A tyrosine shares a strand with an arginine at this site on a lipocalin-like domain-containing protein from Cyclobacteriaceae, and a nanobody is modelled against it. All structures and binding effects here are predictions, and experiments might disagree.

Target: MELLEGQFPLGVWTDLRYEQEALVLNRSEELKKNTMGYVFKANGTLIVRDLAGWCGTPPIITDDYSGKWRLQGNILKIERQYWGGSFIQQWEILEAGSQQATIKLIESESRN

Starting nanobody: EVQLVESGGGLVQAGGSLRLSCVASGIGASLVAMAWYRQPPGNERDWVATIVLRRTFYADSVKGRFTVSRDNAKNTLYLQMNSLEPEDTATYYCWDIQNDIWGQGTLVTVSS

In silico complex, binder last:
Amino acid sequence: MELLEGQFPLGVWTDLRYEQEALVLNRSEELKKNTMGYVFKANGTLIVRDLAGWCGTPPIITDDYSGKWRLQGNILKIERQYWGGSFIQQWEILEAGSQQATIKLIESESRN
Amino acid sequence: EVQLVESGGGLVQAGGSLRLSCVASGIGASLVAMAWYRQPPGNERDWVATIVLRRTFYADSVKGRFTVSRDNAKNTLYLQMNSLEPEDTATYYCWDIQNDIWGQGTLVTVSS
């Protein structure tokens, strides 16, 4: 990886929200409790805080799942676990600043 | 402050269809992780469906009959309910998982 510290996607990104069909992420110092987020590490691994399943009963629980990432041009490819299995996801980077990034989900494949 | 308002409920005969809407408003509405729950008369609130980003999940009792979807431009979550059965009679609630905000519910009554 040729990314410098502070460059998207490196670091912690959370506070996900939609703006039209795009997804906005904000840099954070750490993952937030009960909130989706991503930690992209320089060695090509990542940690995803995601819903821990269920179904059933509020309150919702999150858990941390492992994954791998690579950046190819403006496409960020993510292969990661979740409570129901694993899947591959691609993000098109539309805008990337040091504190906020905007991406578009291009592709997602569920494996189980 | 985020607010959710459900609509589209009503009286329908078994075998019929309804589409419920949940309109989100207010600062902080993200629509990233949303769910439908239902509370049958005299019973506990049961999970129906969840949408997180582009992933959808359904309770076994509604798979193949119900579809959750989202229109980010309108800040609206939908639940399409087909092949309705009397056991689907309930007050249906939408839930913004990350903001932990519930709507007030919309009543669906399925008659034989």
């Amino acid at each position: 990886m040729e990314l410098l510290e502070g460059q998207f996607p490196l670091g912690v990104w959370t506070d996900l929200r939609y703006e039209q069909e795009a997804l906005v992420l904000n840099r954070s110092e750490e993952l937030k409790k009960n909130t989706m987020g991503y930690v992209f590490k320089a060695n090509g691994t990542l940690i995803v805080r995601d819903l821990a399943g269920w179904c059933g009963t509020p309150p919702i629980i999150t858990d941390d799942y492992s994954g791998k990432w690579r950046l190819q041009g403006n496409i960020l490819k993510i292969e990661r676990q979740y409570w129901g299995g694993s899947f591959i996801q691609q993000w098109e980077i539309l805008e990337a600043g040091s504190q906020q990034a905007t991406i578009k989900l291009i592709e997602s494949e569920s494996r189980n | 402050e985020v607010q959710l308002v459900e609509s589209g409920g009503g009286l329908v005969q078994a075998g019929g269809s309804l589409r419920l809407s949940c309109v989100a408003s207010g600062i902080g509405a993200s629509l990233v992780a949303m769910a439908w729950y239902r509370q049958p008369p005299g019973n506990e609130r049961d999970w129906v469906a969840t949408i997180v980003l582009r992933r959808t999940f359904y309770a076994d009792s509604v798979k193949g009959r119900f579809t959750v979807s989202r229109d980010n431009a309108k800040n609206t979550l939908y639940l399409q309910m087909n092949s309705l059965e009397p056991e689907d009679t309930a007050t249906y609630y939408c839930w913004d998982i990350q903001n932990d905000i519930w709507g007030q519910g919309t009543l669906v009554t399925v008659s034989s």

Numbering runs sequentially along each chain, not by an antibody scheme. The nanobody's CDR1 lies against target L16, R17 and Y18. CDR2 reaches L23, M36, D50 and W83, while CDR3 meets M36, L51, P58 and I60. Each trial mutates the parent, meaning the best nanobody so far.

The first trial, S30I/V52S/I97G, gives a binder predicted to bind far more weakly than the parent. In the parent, S30 touches target R17, while V52 and I97 both lean on target L51. The variant finds no reliable pose, perhaps because two hydrophobic supports go at once.

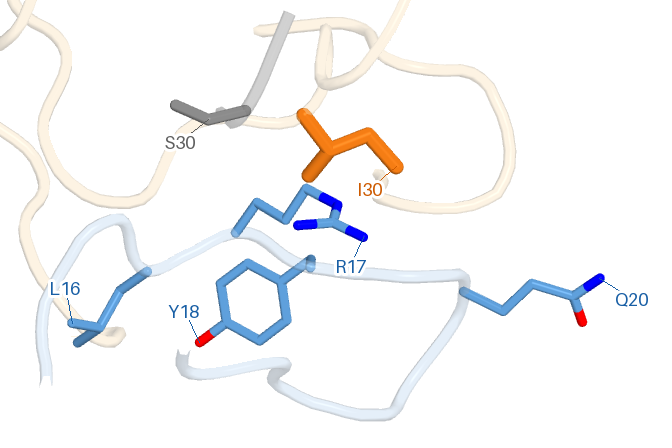
S30I near target L16, R17, Y18 and Q20, with the old side chain gray, the new one orange and target residues blue. These views use one predicted model apiece and draw its polar contacts as dashes; the text counts only contacts that most of the models share.

Variant S30G behaves in the model much like the parent. Glycine gives up the contact with target R17 and makes a backbone hydrogen bond with target Y18. This CDR1 position apparently needs no side chain.

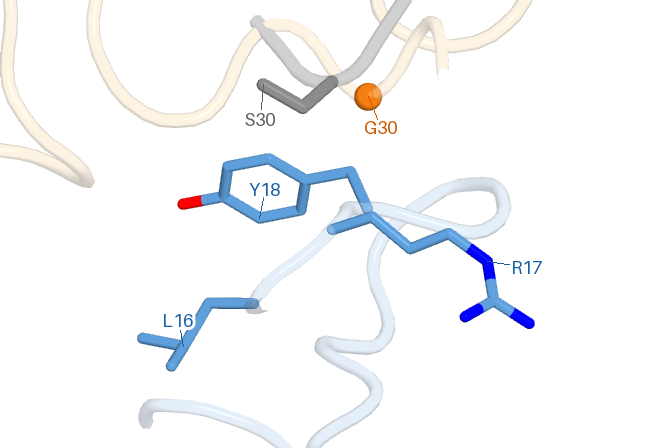
S30G beside target L16, R17 and Y18.

With S30M/A33F/L53K, predicted binding drops steeply. No convincing pose emerges. L53, in CDR2, normally nestles among target Y18, L23, M36 and L105, greasy surroundings for a lysine. A33 only grazes target L51, and phenylalanine may not fit there.

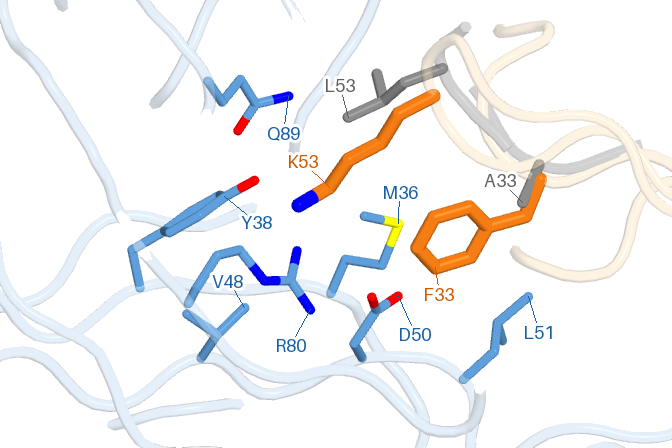
L53K and A33F laid onto the parent's pose, near target M36, D50, L51 and R80.

What L31R/L53F/R55A does to predicted binding is weaken it greatly. L31 hardly meets the target, but R55, in CDR2, forms a salt bridge with target D50 and rests on F87, despite the like charge of nearby R80. Alanine can do neither, and a rigid ring at 53 may crowd its neighbors. Without a dependable pose, these remain guesses.

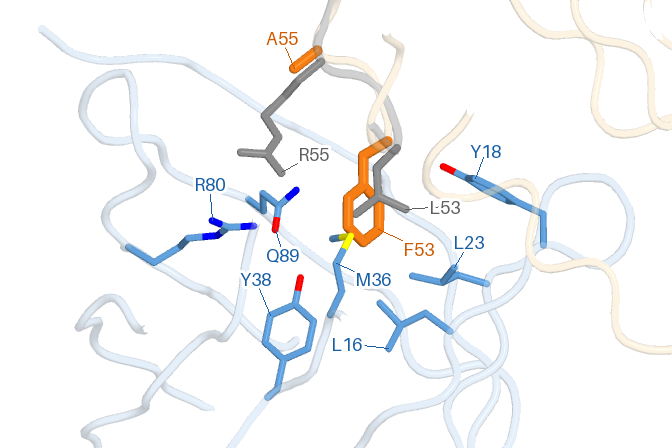
L53F and R55A near target Y18, L23, M36 and R80.

According to the prediction, L31M makes the binder no better or worse at holding the target. Both side chains merely brush target Y18, so there is little to gain or lose.

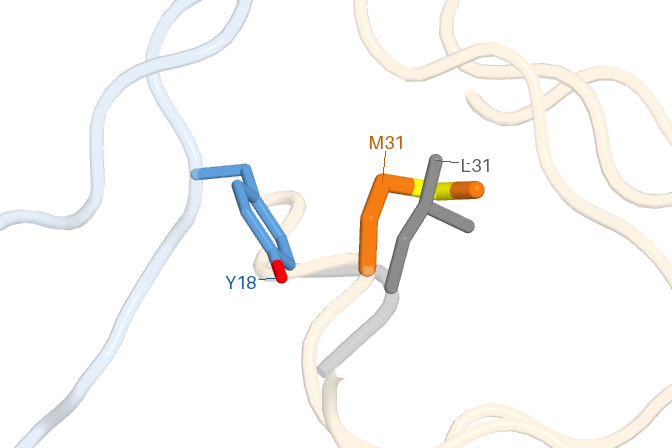
L31M next to target Y18.

Next comes S30P/V52Q/R54I, expected to bind more weakly than the parent. Proline still touches target R17, and Q52 keeps valine's contacts while adding a hydrogen bond to target D50. I54 still leans on target L105 but loses arginine's hydrogen bond to that backbone, and the binder's Q98 loses its bond to target M36. The new bond seemingly fails to repay those losses.

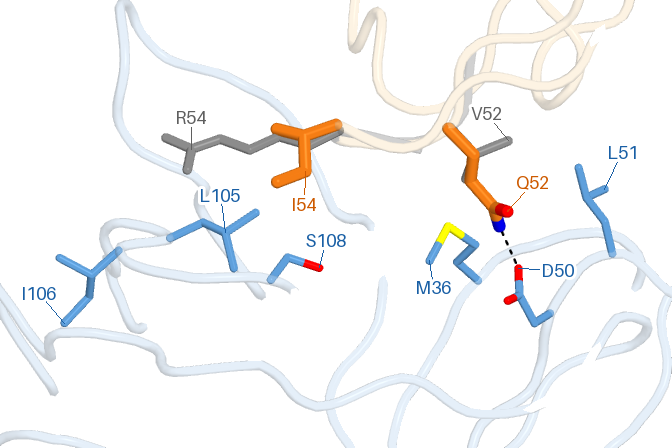
V52Q and R54I near target M36, D50, L51 and L105.

Variant S30Y/L31D/F57I comes out roughly equivalent to the parent in the model. Y30 lies against target Y18 and bonds to its backbone, while D31 stays peripheral. In CDR2, I57 keeps phenylalanine's contact with target W83 but drops Y82, which the binder's R55 picks up. L53 slips off target Y18 and M36, so gains and losses may cancel.

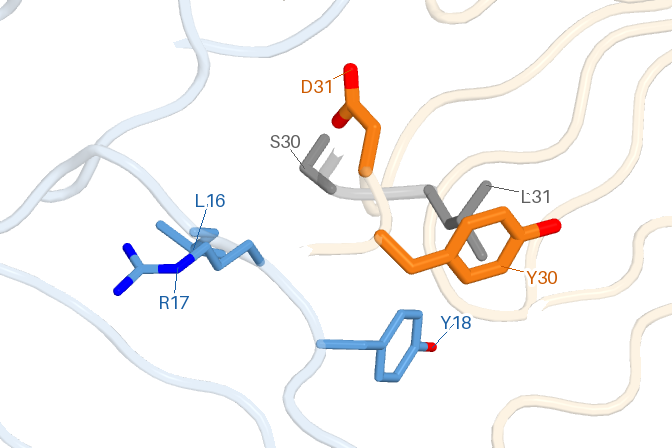
S30Y and L31D beside target L16, R17 and Y18.

For L53N/R55L/W95K, computed binding goes sharply down. These mutations put a polar group in a hydrophobic spot, remove the charge paired with target D50, and take away the CDR3 ring covering target P58 and I60. The model cannot settle on a pose, and any of the three could be responsible.

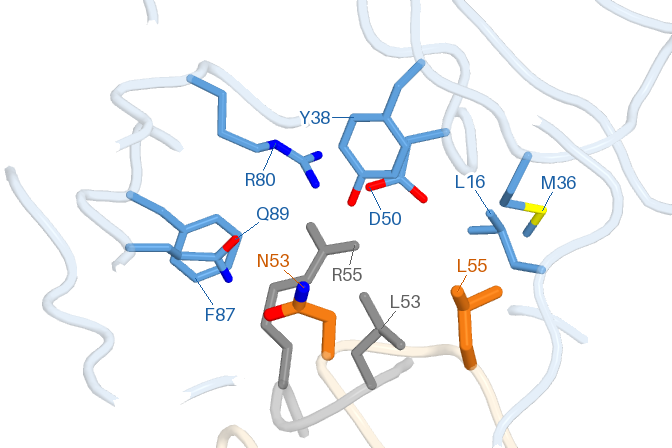
L53N and R55L near target M36, D50, R80 and F87.

The predicted effect of L31V/L53D/F57L is to weaken binding. Again there is no trustworthy pose. Positions 31 and 57 have tolerated other substitutions, so suspicion falls on aspartate facing target L23 and M36.

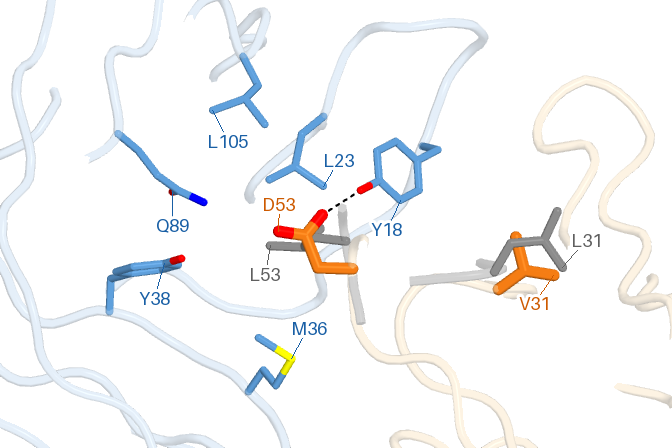
L53D and L31V near target Y18, L23, M36 and L105.

By the prediction, F57H makes the binder better at holding the target. Histidine stays on target W83 and trades Y82 for W54, while the binder's framework N72 gains a hydrogen bond to the backbone of target Q20. A smaller, more polar ring may suit these aromatic loops, though the contacts do not settle why. This variant becomes the parent.

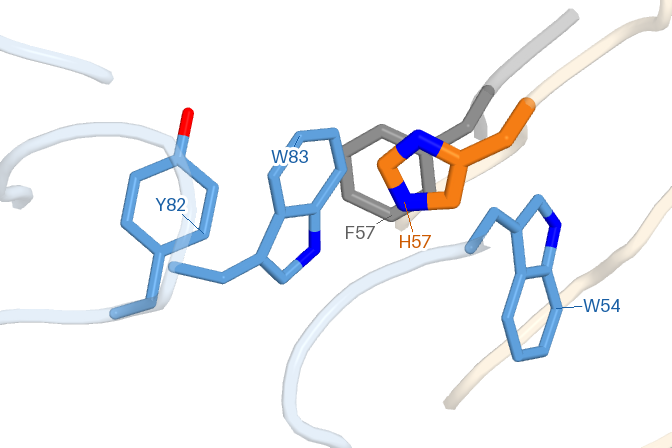
F57H among target W54, Y82 and W83.

R54L/H57F/Q98R yields a binder modelled as weaker than this parent. L54 touches target L105 without hydrogen bonding to it, as isoleucine did. F57 meets target W54 but not W83, and R98 bonds to the backbone of target L16 in place of M36. Undoing the helpful histidine probably contributes, so the cost at 54 is uncertain.

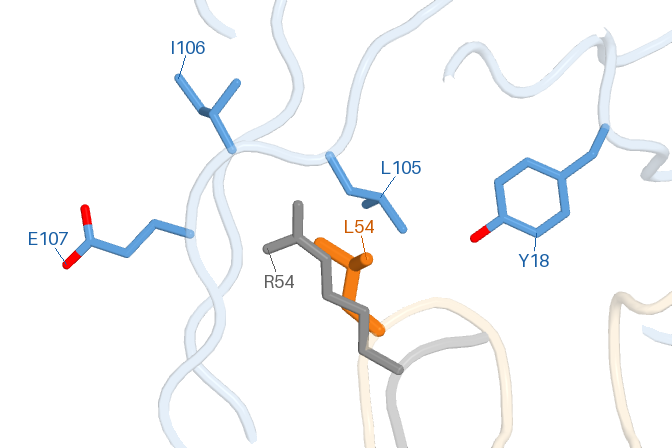
R54L near target Y18, L105, I106 and E107.

Variant L31F/L53I/Q98F behaves as an improved binder in the model. F31 remains marginal, and I53 keeps target L23 while letting go of Y18 and M36. In CDR3, F98 exchanges glutamine's backbone hydrogen bond for broad contact with target N34, T35, M36 and L51. That ring is the likeliest source of the gain, though it is not tested alone here. All three mutations carry forward.

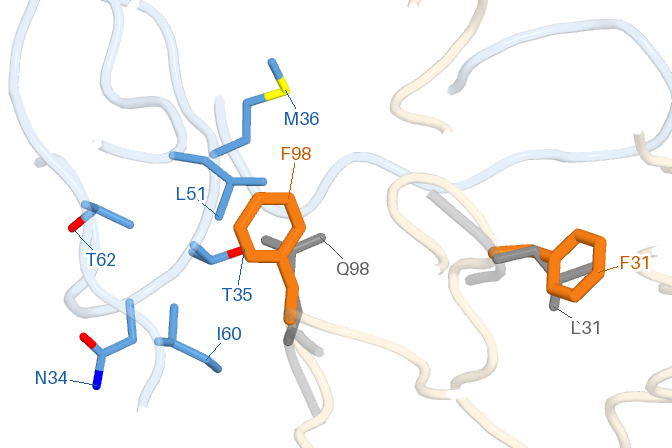
Q98F and L31F, with target N34, T35, M36, L51 and I60.

With S30G/I97V/N99K, expected binding goes up. G30 keeps the backbone bond to target Y18 that serine also makes in this parent. V97 holds target L51 but releases I60, and neither residue at 99 makes lasting contact. Elsewhere, the binder's I53 gains target M36 and N72 bonds to target E21, while R70 loses its bond to target Y18. No single mutation clearly explains the gain, and the trio forms the new parent.

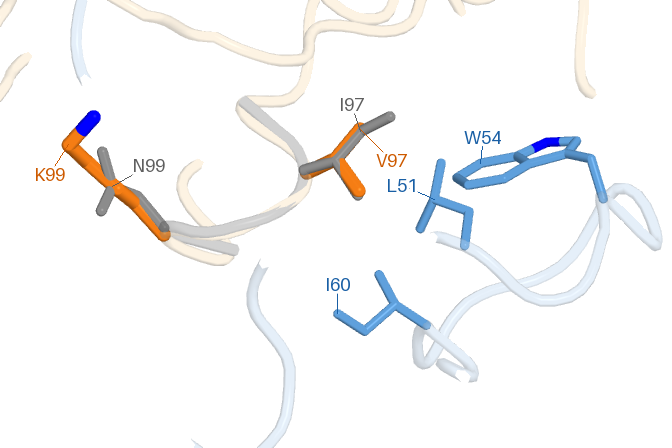
I97V and N99K near target L51, W54 and I60.

What F98G does to modelled binding is weaken it severely. The parent's ring spans target T35, M36, L51 and I60, whereas glycine only skims N34. The binder's I53 also loses target M36. This lone mutation is good evidence that the patch needs a side chain to fill it.

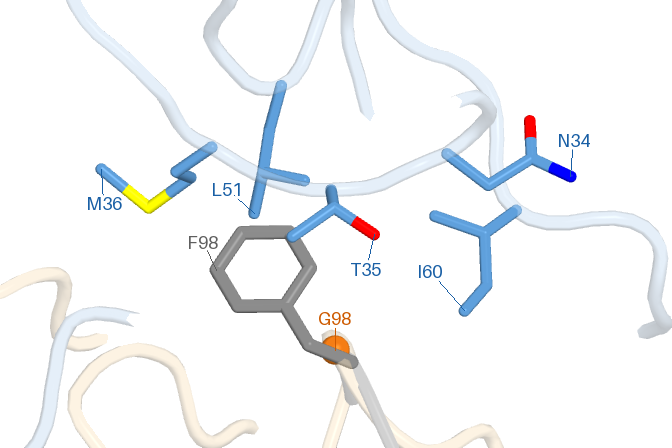
F98G near target N34, T35, M36, L51 and I60.

According to the prediction, F31L/R55S/F98E makes the binder worse at holding the target. L31 changes little. S55 abandons the salt bridge to target D50 and the contacts with Y82 and F87. E98 touches target T35 and bonds to the M36 backbone, but leaves L51 and I60. Both losses plausibly count.

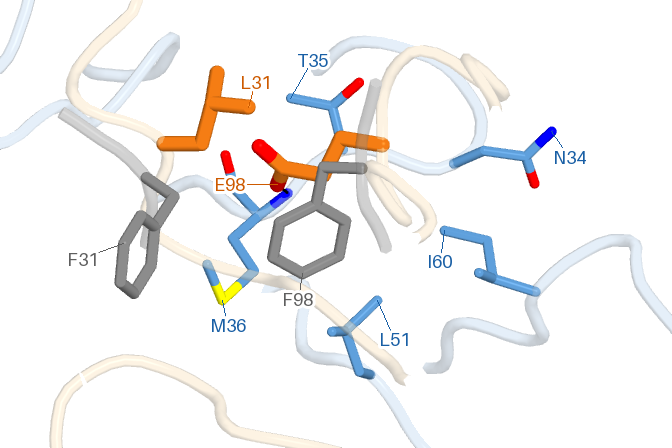
F98E and F31L, with target T35, M36, L51 and I60.

I53E produces a binder predicted to be far weaker than the parent. Glutamate keeps target M36 and even gains a hydrogen bond to Y38 and a salt bridge with R80. But it leaves target L23, and the binder's G30 and N72 lose their hydrogen bonds. Placing a charge among hydrophobic residues likely costs more than the new bonds return.

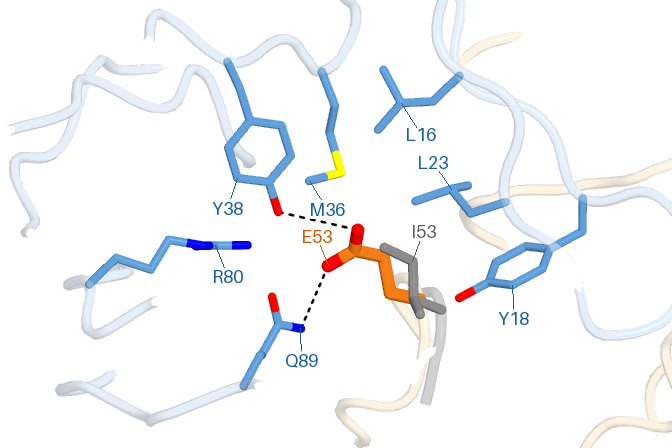
I53E among target L23, M36, Y38 and R80.

The best design overall carries S30G/L31F/L53I/F57H/I97V/Q98F/N99K. It is predicted to bind far better than the starting nanobody, with a confidently modelled interface.

Final nanobody: EVQLVESGGGLVQAGGSLRLSCVASGIGAGFVAMAWYRQPPGNERDWVATIVIRRTHYADSVKGRFTVSRDNAKNTLYLQMNSLEPEDTATYYCWDVFKDIWGQGTLVTVSS

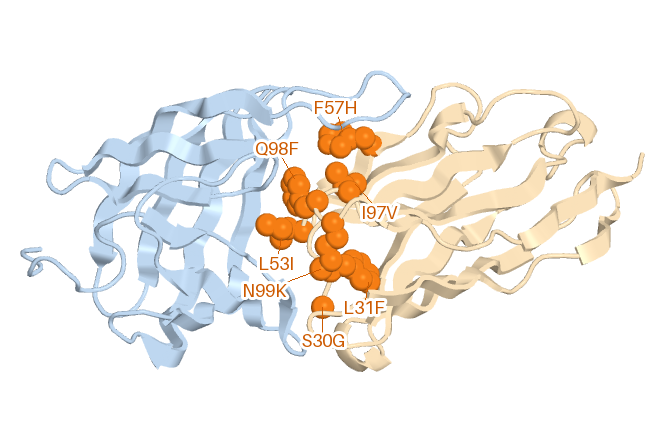
The final complex, with the target pale blue, the binder pale orange and side chains that differ from the start as orange spheres.

For this target, the predictions favor hydrophobic side chains on either side of target M36: leucine or isoleucine at binder position 53, against L23, and phenylalanine at 98, reaching L51 and I60. They also favor histidine at 57, beside target W83. With less certainty, since these change only in combination, they support keeping R55 for target D50, R54 for the L105 backbone, W95 over P58 and I60, and a branched hydrophobic residue at 97. Binder positions 30 and 31 look permissive. The things to avoid are stripping the side chain from 98 and putting a charged or polar residue at 53, even when a salt bridge is on offer.